# Minibinder mutations against a DUF29 domain-containing protein

The target is a DUF29 domain-containing protein, and the sequence used may be a single domain of it.

Target sequence: MEELLELRQFLEQGKIHEALLLVDELEEMSLSDKINKIDSYGVILLIHLIKQKAEKRSTRSWDVSIENTVREINKINKRRKSGGFYLNQAELIDILQQGYQVALKRAALEAFEGRYEAQELAAMVDQQETLTEALKLIQQ

Starting binder, 80 residues: SVDLSQLPLSERKRVLRARGLSPDSLVAQAKRILRALEADDIAMEAAGDPSDDARRAVGRRRREGIATLRVDVEDLLALQ

Backbone model:
Amino acid sequence: MEELLELRQFLEQGKIHEALLLVDELEEMSLSDKINKIDSYGVILLIHLIKQKAEKRSTRSWDVSIENTVREINKINKRRKSGGFYLNQAELIDILQQGYQVALKRAALEAFEGRYEAQELAAMVDQQETLTEALKLIQQ
Amino acid sequence: SVDLSQLPLSERKRVLRARGLSPDSLVAQAKRILRALEADDIAMEAAGDPSDDARRAVGRRRREGIATLRVDVEDLLALQ
């Protein structure tokens, strides 16, 4: 990783200010990566919750997918040394809400074997209830 | 510290994971350490005529802080 090599060089040279500027930049890039990953897993989580609510059933495969995505989101969001989380509750729900329409469109391809358009599927599922359930699963 | 370059990649990852060392933990630690060293530099400049004890204490903290970060940086580089 080129940034890690650059940090090493600044430390060897005793360039504290330059090292700190680089570290601040790395922190911003790393958080952006976490947000993007949480968004991707969040969409997958919502797809499965939408299918469950629309079809009023679940499968072993869907249950495993939900459990795995919740686990991955928490793994990404948990701070390792200091404890706590990178994203708070408001930030998590905002990400989930931004991904809901994509999740709905993708769920419509699968739910009821693709019989319904996304707009029709939307009428079967309460968006706010789904977002609340997703957040509750993440924060157990 | 153990020479991680002598281990297979999977073992290097396991060892560093067990220590809690990751790019993210390095960034958090470096931010804390480097800010403290920068604050020392600012305080020494503002003092104008710091005591010999103060100068030695700042120098010691600088060397220790940089050494700590260099170890973690080298260990993470060994994950290449």

The starting site is largely helical. Target residues L4, L5, L7, L11, I16, A19, L20 and V23 form a hydrophobic surface, bordered by R8, E12, H17 and E27. The binder covers it with two helices, the first mainly over target residues 16 to 34 and the second over 4 to 16.

All binding outcomes here come from prediction, and the structures too are computed rather than measured. Each mutant is made from and compared with the template, the best design so far.

## E74V

Binder E74 forms a salt bridge with target R8 but lies near the like charge of target E12. Valine is predicted to be neutral and is not kept. It only grazes R8, so losing an attraction and a repulsion together may roughly cancel.

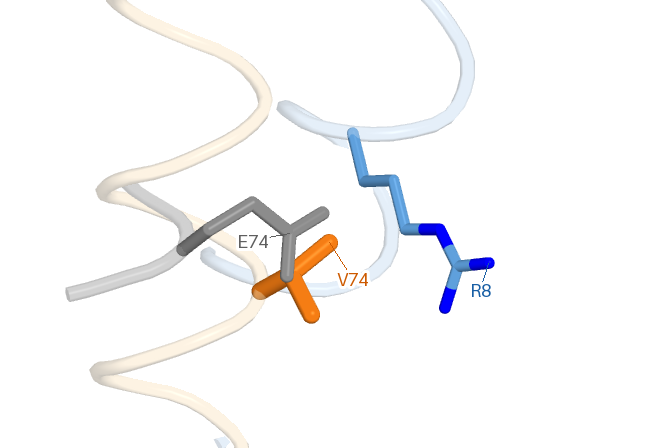
E74V beside target R8, with the old side chain gray, the new one orange and target residues blue, as in all close-ups. In every panel, a dashed line is a polar contact in that particular model; the description keeps to bonds found in a majority of the models.

## L69I/R70Y/L77W

On the second helix, binder L69 and R70 rest on target L11, R70 also pairs with target E12, and L77 lies against target L4, L5 and R8. The modelled interaction gets weaker, and the mutant is dropped. Its placement is too uncertain to read contacts from. Two large rings and a β-branched residue may fit this face poorly, but none can be blamed individually.

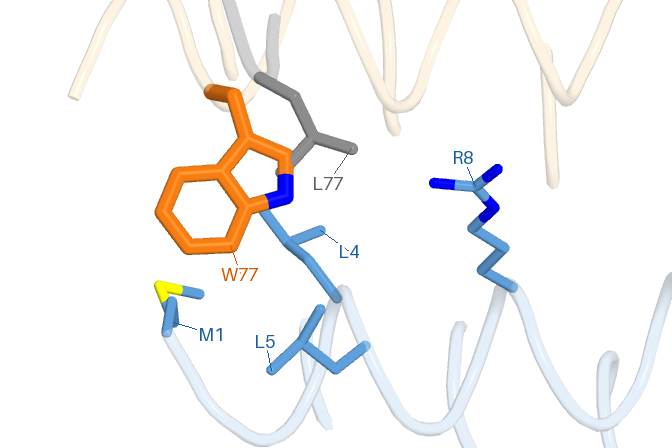
L77W with target M1, L4, L5 and R8.

## R70L

Binder R70 touches target L11 and makes a salt bridge with target E12. Leucine gives a predicted gain and enters the template. It nestles against target R8, L11 and E12. Covering L11 and the aliphatic stems of its charged neighbours is probably worth more than the ion pair.

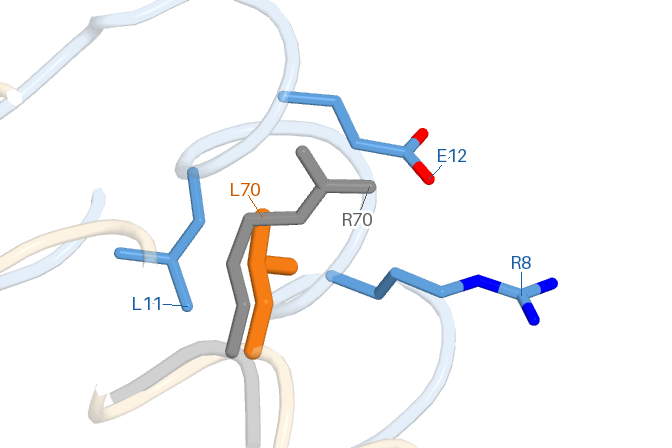
R70L with target R8, L11 and E12.

## K13Y

Binder K13, on the first helix, has no lasting contact with the target. Predicted binding is weaker with tyrosine, so the template stands. The ring finds no partner either, and the contacts leave the loss unexplained.

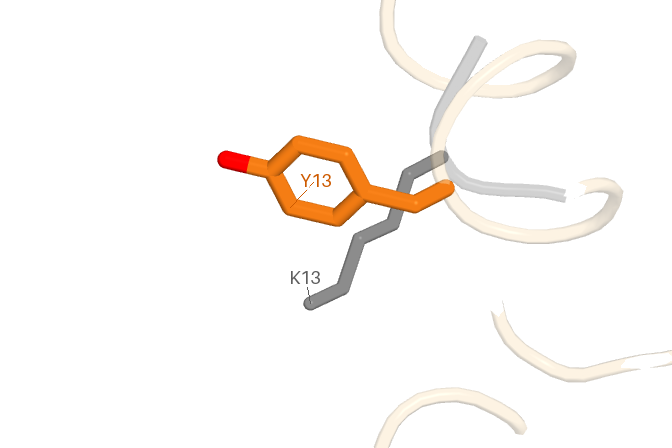
K13Y, with no target residue near enough to draw.

## L9P

Binder L9, early in the first helix, makes no consistent target contact. Proline leaves predicted binding essentially unchanged and is not adopted. It also stays clear of the target, and a helix's first turn often accommodates proline.

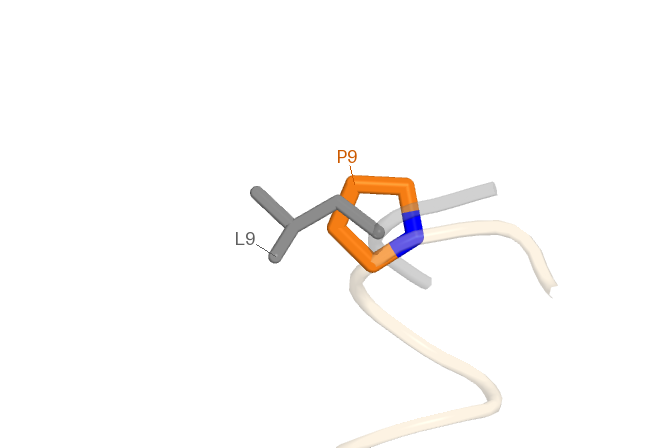
L9P, with no target residue in range.

## G20F

Binder G20 lies in the first helix without a regular partner on the target. Phenylalanine is predicted to be deleterious and is set aside. The ring makes no stable contact, while at the far end binder L76 settles on target L4 and binder Q80 loses a hydrogen bond to the backbone of target M1. A small shift in this template's pose may be responsible.

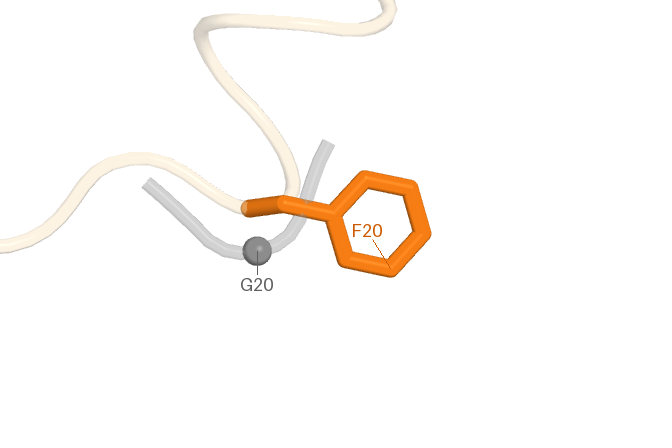
G20F, with no target residue close by.

## V27A

Binder V27 lies against target E27. The result is a predicted loss, and valine stays. Alanine only brushes target V23 and E27, suggesting that it is too small to fill the space. Binder L76 again meets target L4, evidently without compensating.

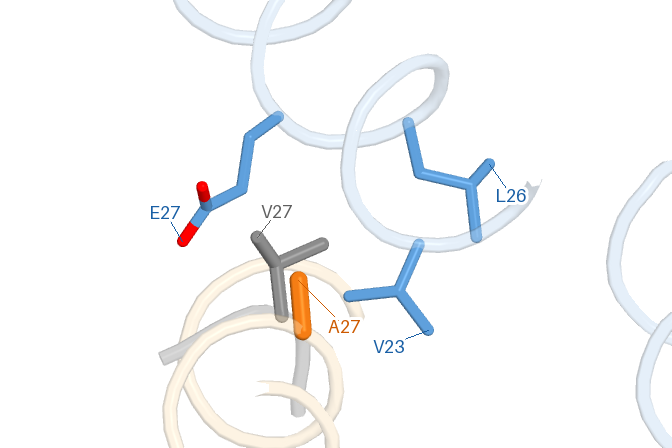
V27A with target V23, L26 and E27.

## L9S

Binder L9, still without a target partner, becomes serine. The mutation is predicted to be neutral and is not retained. Like proline, serine makes no lasting contact, so this position seems to matter little in the present pose.

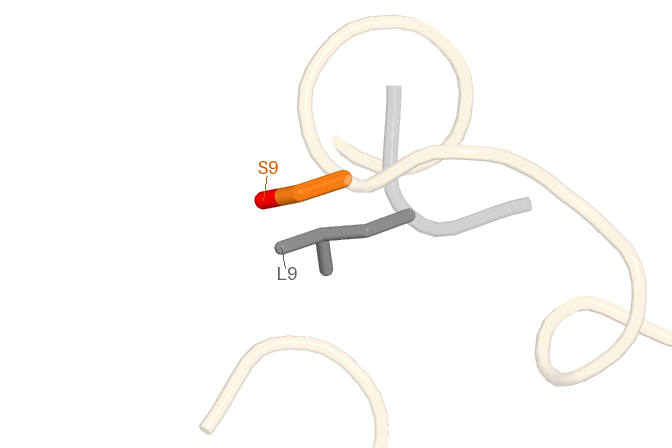
L9S, with no target residue near enough to show.

## D41N

Binder D41, on the first helix, does not regularly reach the target. With asparagine, predicted binding holds level and the template is unchanged. N41 skims target I16 while binder R62 stops leaning on it, probably a minor exchange at the edge of the site.

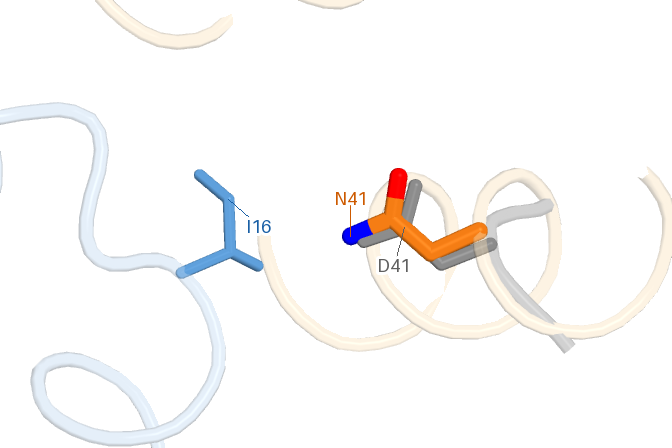
D41N beside target I16.

## K31Y

Binder K31 lies along target E27 and forms a salt bridge with it. The modelled interaction gets weaker, so lysine is kept. Tyrosine rests on target L20 and V23 instead. Here the added hydrophobic contact apparently fails to repay the lost charge pairing.

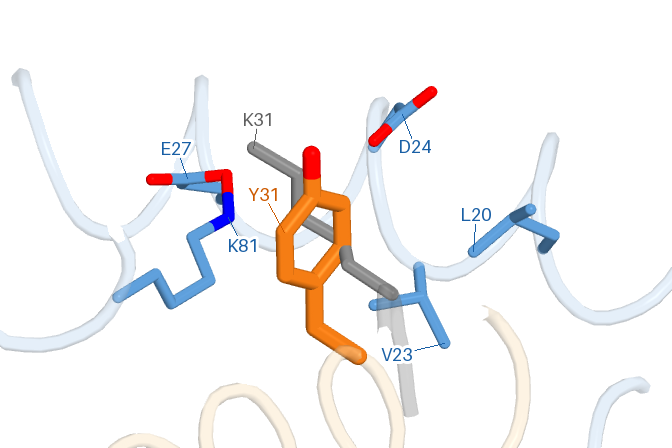
K31Y with target L20, V23, D24, E27 and K81.

## K13Y/P23Y/L76M

Binder K13 and P23 have no settled target contacts, and L76 only just reaches target L4. The combination is predicted to be beneficial and becomes the template.

Y13 now hydrogen-bonds to target D39 and lies on target I95 and Q98. Y23 hydrogen-bonds to target E3 and covers target L4 and L31, and M76 also presses on L4. Binder L9 gains target D94 and Q97, and binder R12 reaches D94. In exchange, binder D24 loses its salt bridge to target K34, and binder V27 and K31 no longer lean on target E27.

The first helix appears to have repositioned onto a broader surface, where each tyrosine can use both its ring and its hydroxyl. K13Y alone was a predicted loss, so its role seems to depend on the accompanying mutations. No one of them can take the credit.

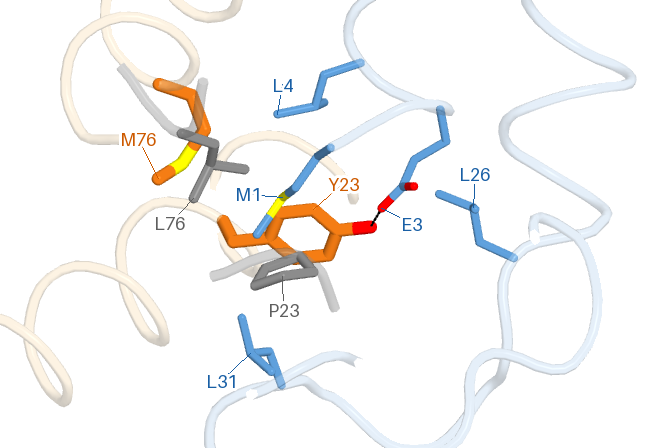
P23Y and L76M with target M1, E3, L4, L26 and L31, the old binder superimposed on the new pose.

## S22A

Binder S22, next to Y23, has no regular target contact. Predicted binding is stronger with alanine, which is carried forward. A22 does not engage the target either, although binder Q80 now rests on target M1. The contacts offer little explanation, but alanine's helix preference may steady this segment.

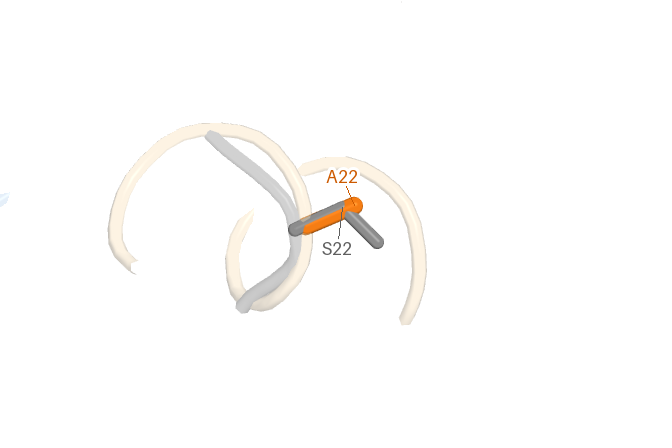
S22A, with no target residue within drawing range.

## S10T/L16K/G20H

In this template, binder S10 is away from the target, L16 sits against target I35, E91 and I95, and G20 grazes target L31, S32 and I35. The mutant brings a large predicted loss and is discarded.

T10 finds no partner, H20 lies on target L31 and I35, and K16 trades the leucine's packing for a salt bridge to target D94. Binder L9 and R12 lose their packing around D94. Replacing a leucine between two isoleucines with a charged residue is a plausible cause, though no mutant isolates it.

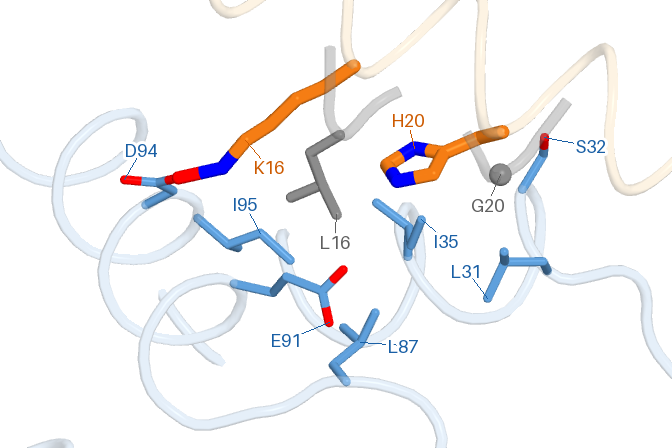
L16K and G20H with target L31, S32, I35, L87, E91, D94 and I95.

## D75Q

Binder D75, on the second helix, makes no lasting target contact. Glutamine is predicted to be neutral and is left out. It does not engage the target either, which probably explains why the charge matters little.

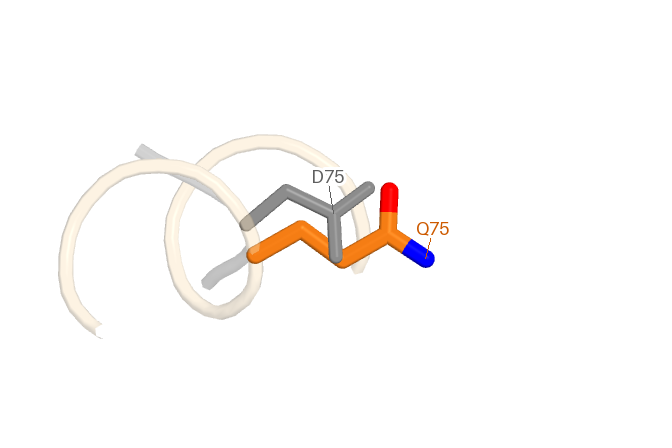
D75Q, with no target residue nearby.

## Q80V

Binder Q80, the last residue, rests on target M1. Predicted binding is about the same with valine, and glutamine remains. V80 loses the contact, suggesting that this meeting of chain ends contributes little.

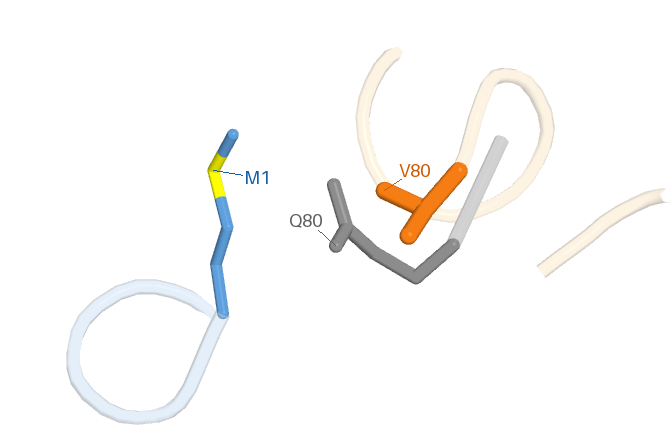
Q80V beside target M1.

## P8S/G20F/L21A

Binder P8 is in a loop clear of the target, G20 skims target L31, S32 and I35, and L21 just reaches S32. Together the mutations are predicted to be neutral, and none is kept.

S8 remains free and A21 still grazes S32. F20 lies on target L31, I35 and L87, and binder L16 also gains L87, but binder Y23 loses its hydrogen bond to target E3. These changes may offset each other. Unlike the earlier G20F mutant, this one has a surface for the ring, though the template and accompanying mutations both differ.

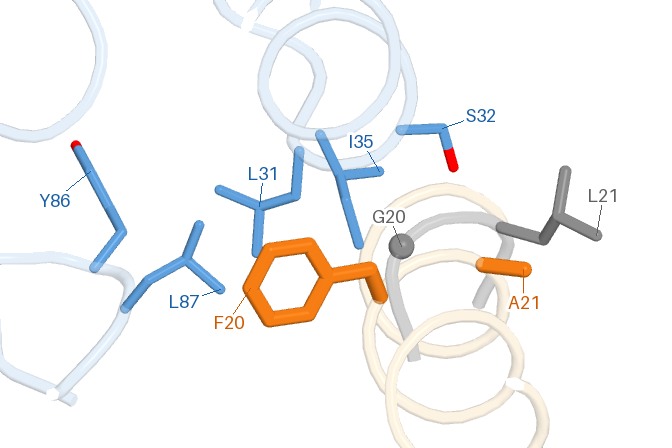
G20F and L21A with target L31, S32, I35, Y86 and L87.

## R62K

Binder R62 hydrogen-bonds to the backbone of target G14 and leans on target I16. The modelled interaction hardly changes, and arginine stays. Lysine keeps the I16 contact without the hydrogen bond, so that bond appears dispensable.

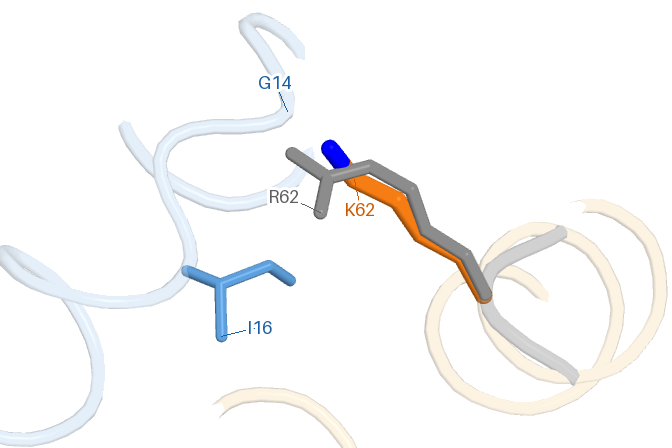
R62K with target G14 and I16.

## The resulting design

The best design is K13Y/S22A/P23Y/R70L/L76M. Its predicted binding is far stronger than the starting binder's, and its interface is modelled with confidence.

Final sequence: SVDLSQLPLSERYRVLRARGLAYDSLVAQAKRILRALEADDIAMEAAGDPSDDARRAVGRRRREGIATLLVDVEDMLALQ

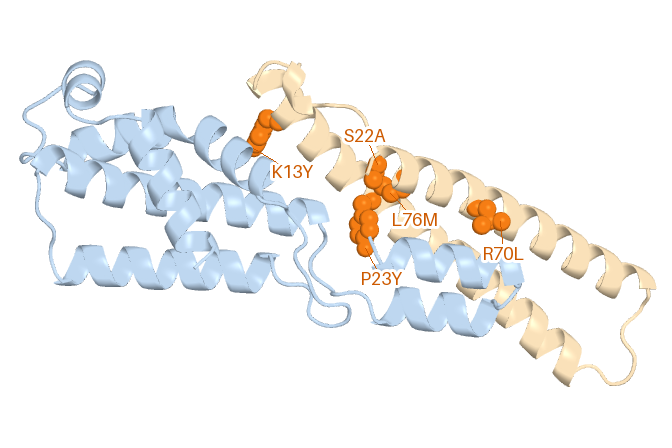
The final complex, with the target pale blue, the binder pale orange and side chains that differ from the start as orange spheres.

## What the target wants

The predictions favor continuous hydrophobic coverage of target L4, L5, L7, L11, I16 and L20. Binder L34, L37, I66, L69, L70, V73, M76 and L77 provide it, with leucine preferred to arginine at 70. Most of these positions are supported by modelled contacts rather than individual mutations.

They also favor extending the first helix's contacts across target L31, I35 and I95. That pose uses leucine at binder 16 and tyrosines at 13 and 23, whose hydroxyls reach target D39 and E3, with alanine at 22. Around the rim, binder R12, R19 and R35 pair with target D94, E91 and D24 respectively. Binder positions 62, 74, 75 and 80 each tolerate the substitution tried.

The predictions argue against combining large aromatics at binder 70 and 77 with isoleucine at 69, and probably against a charge at 16. In the earlier pose, they also disfavor alanine at 27 and tyrosine at 31. Rings at 13 and 20 are predicted losses when they have nothing to lie on, so they are best judged together with the mutations that position the helix.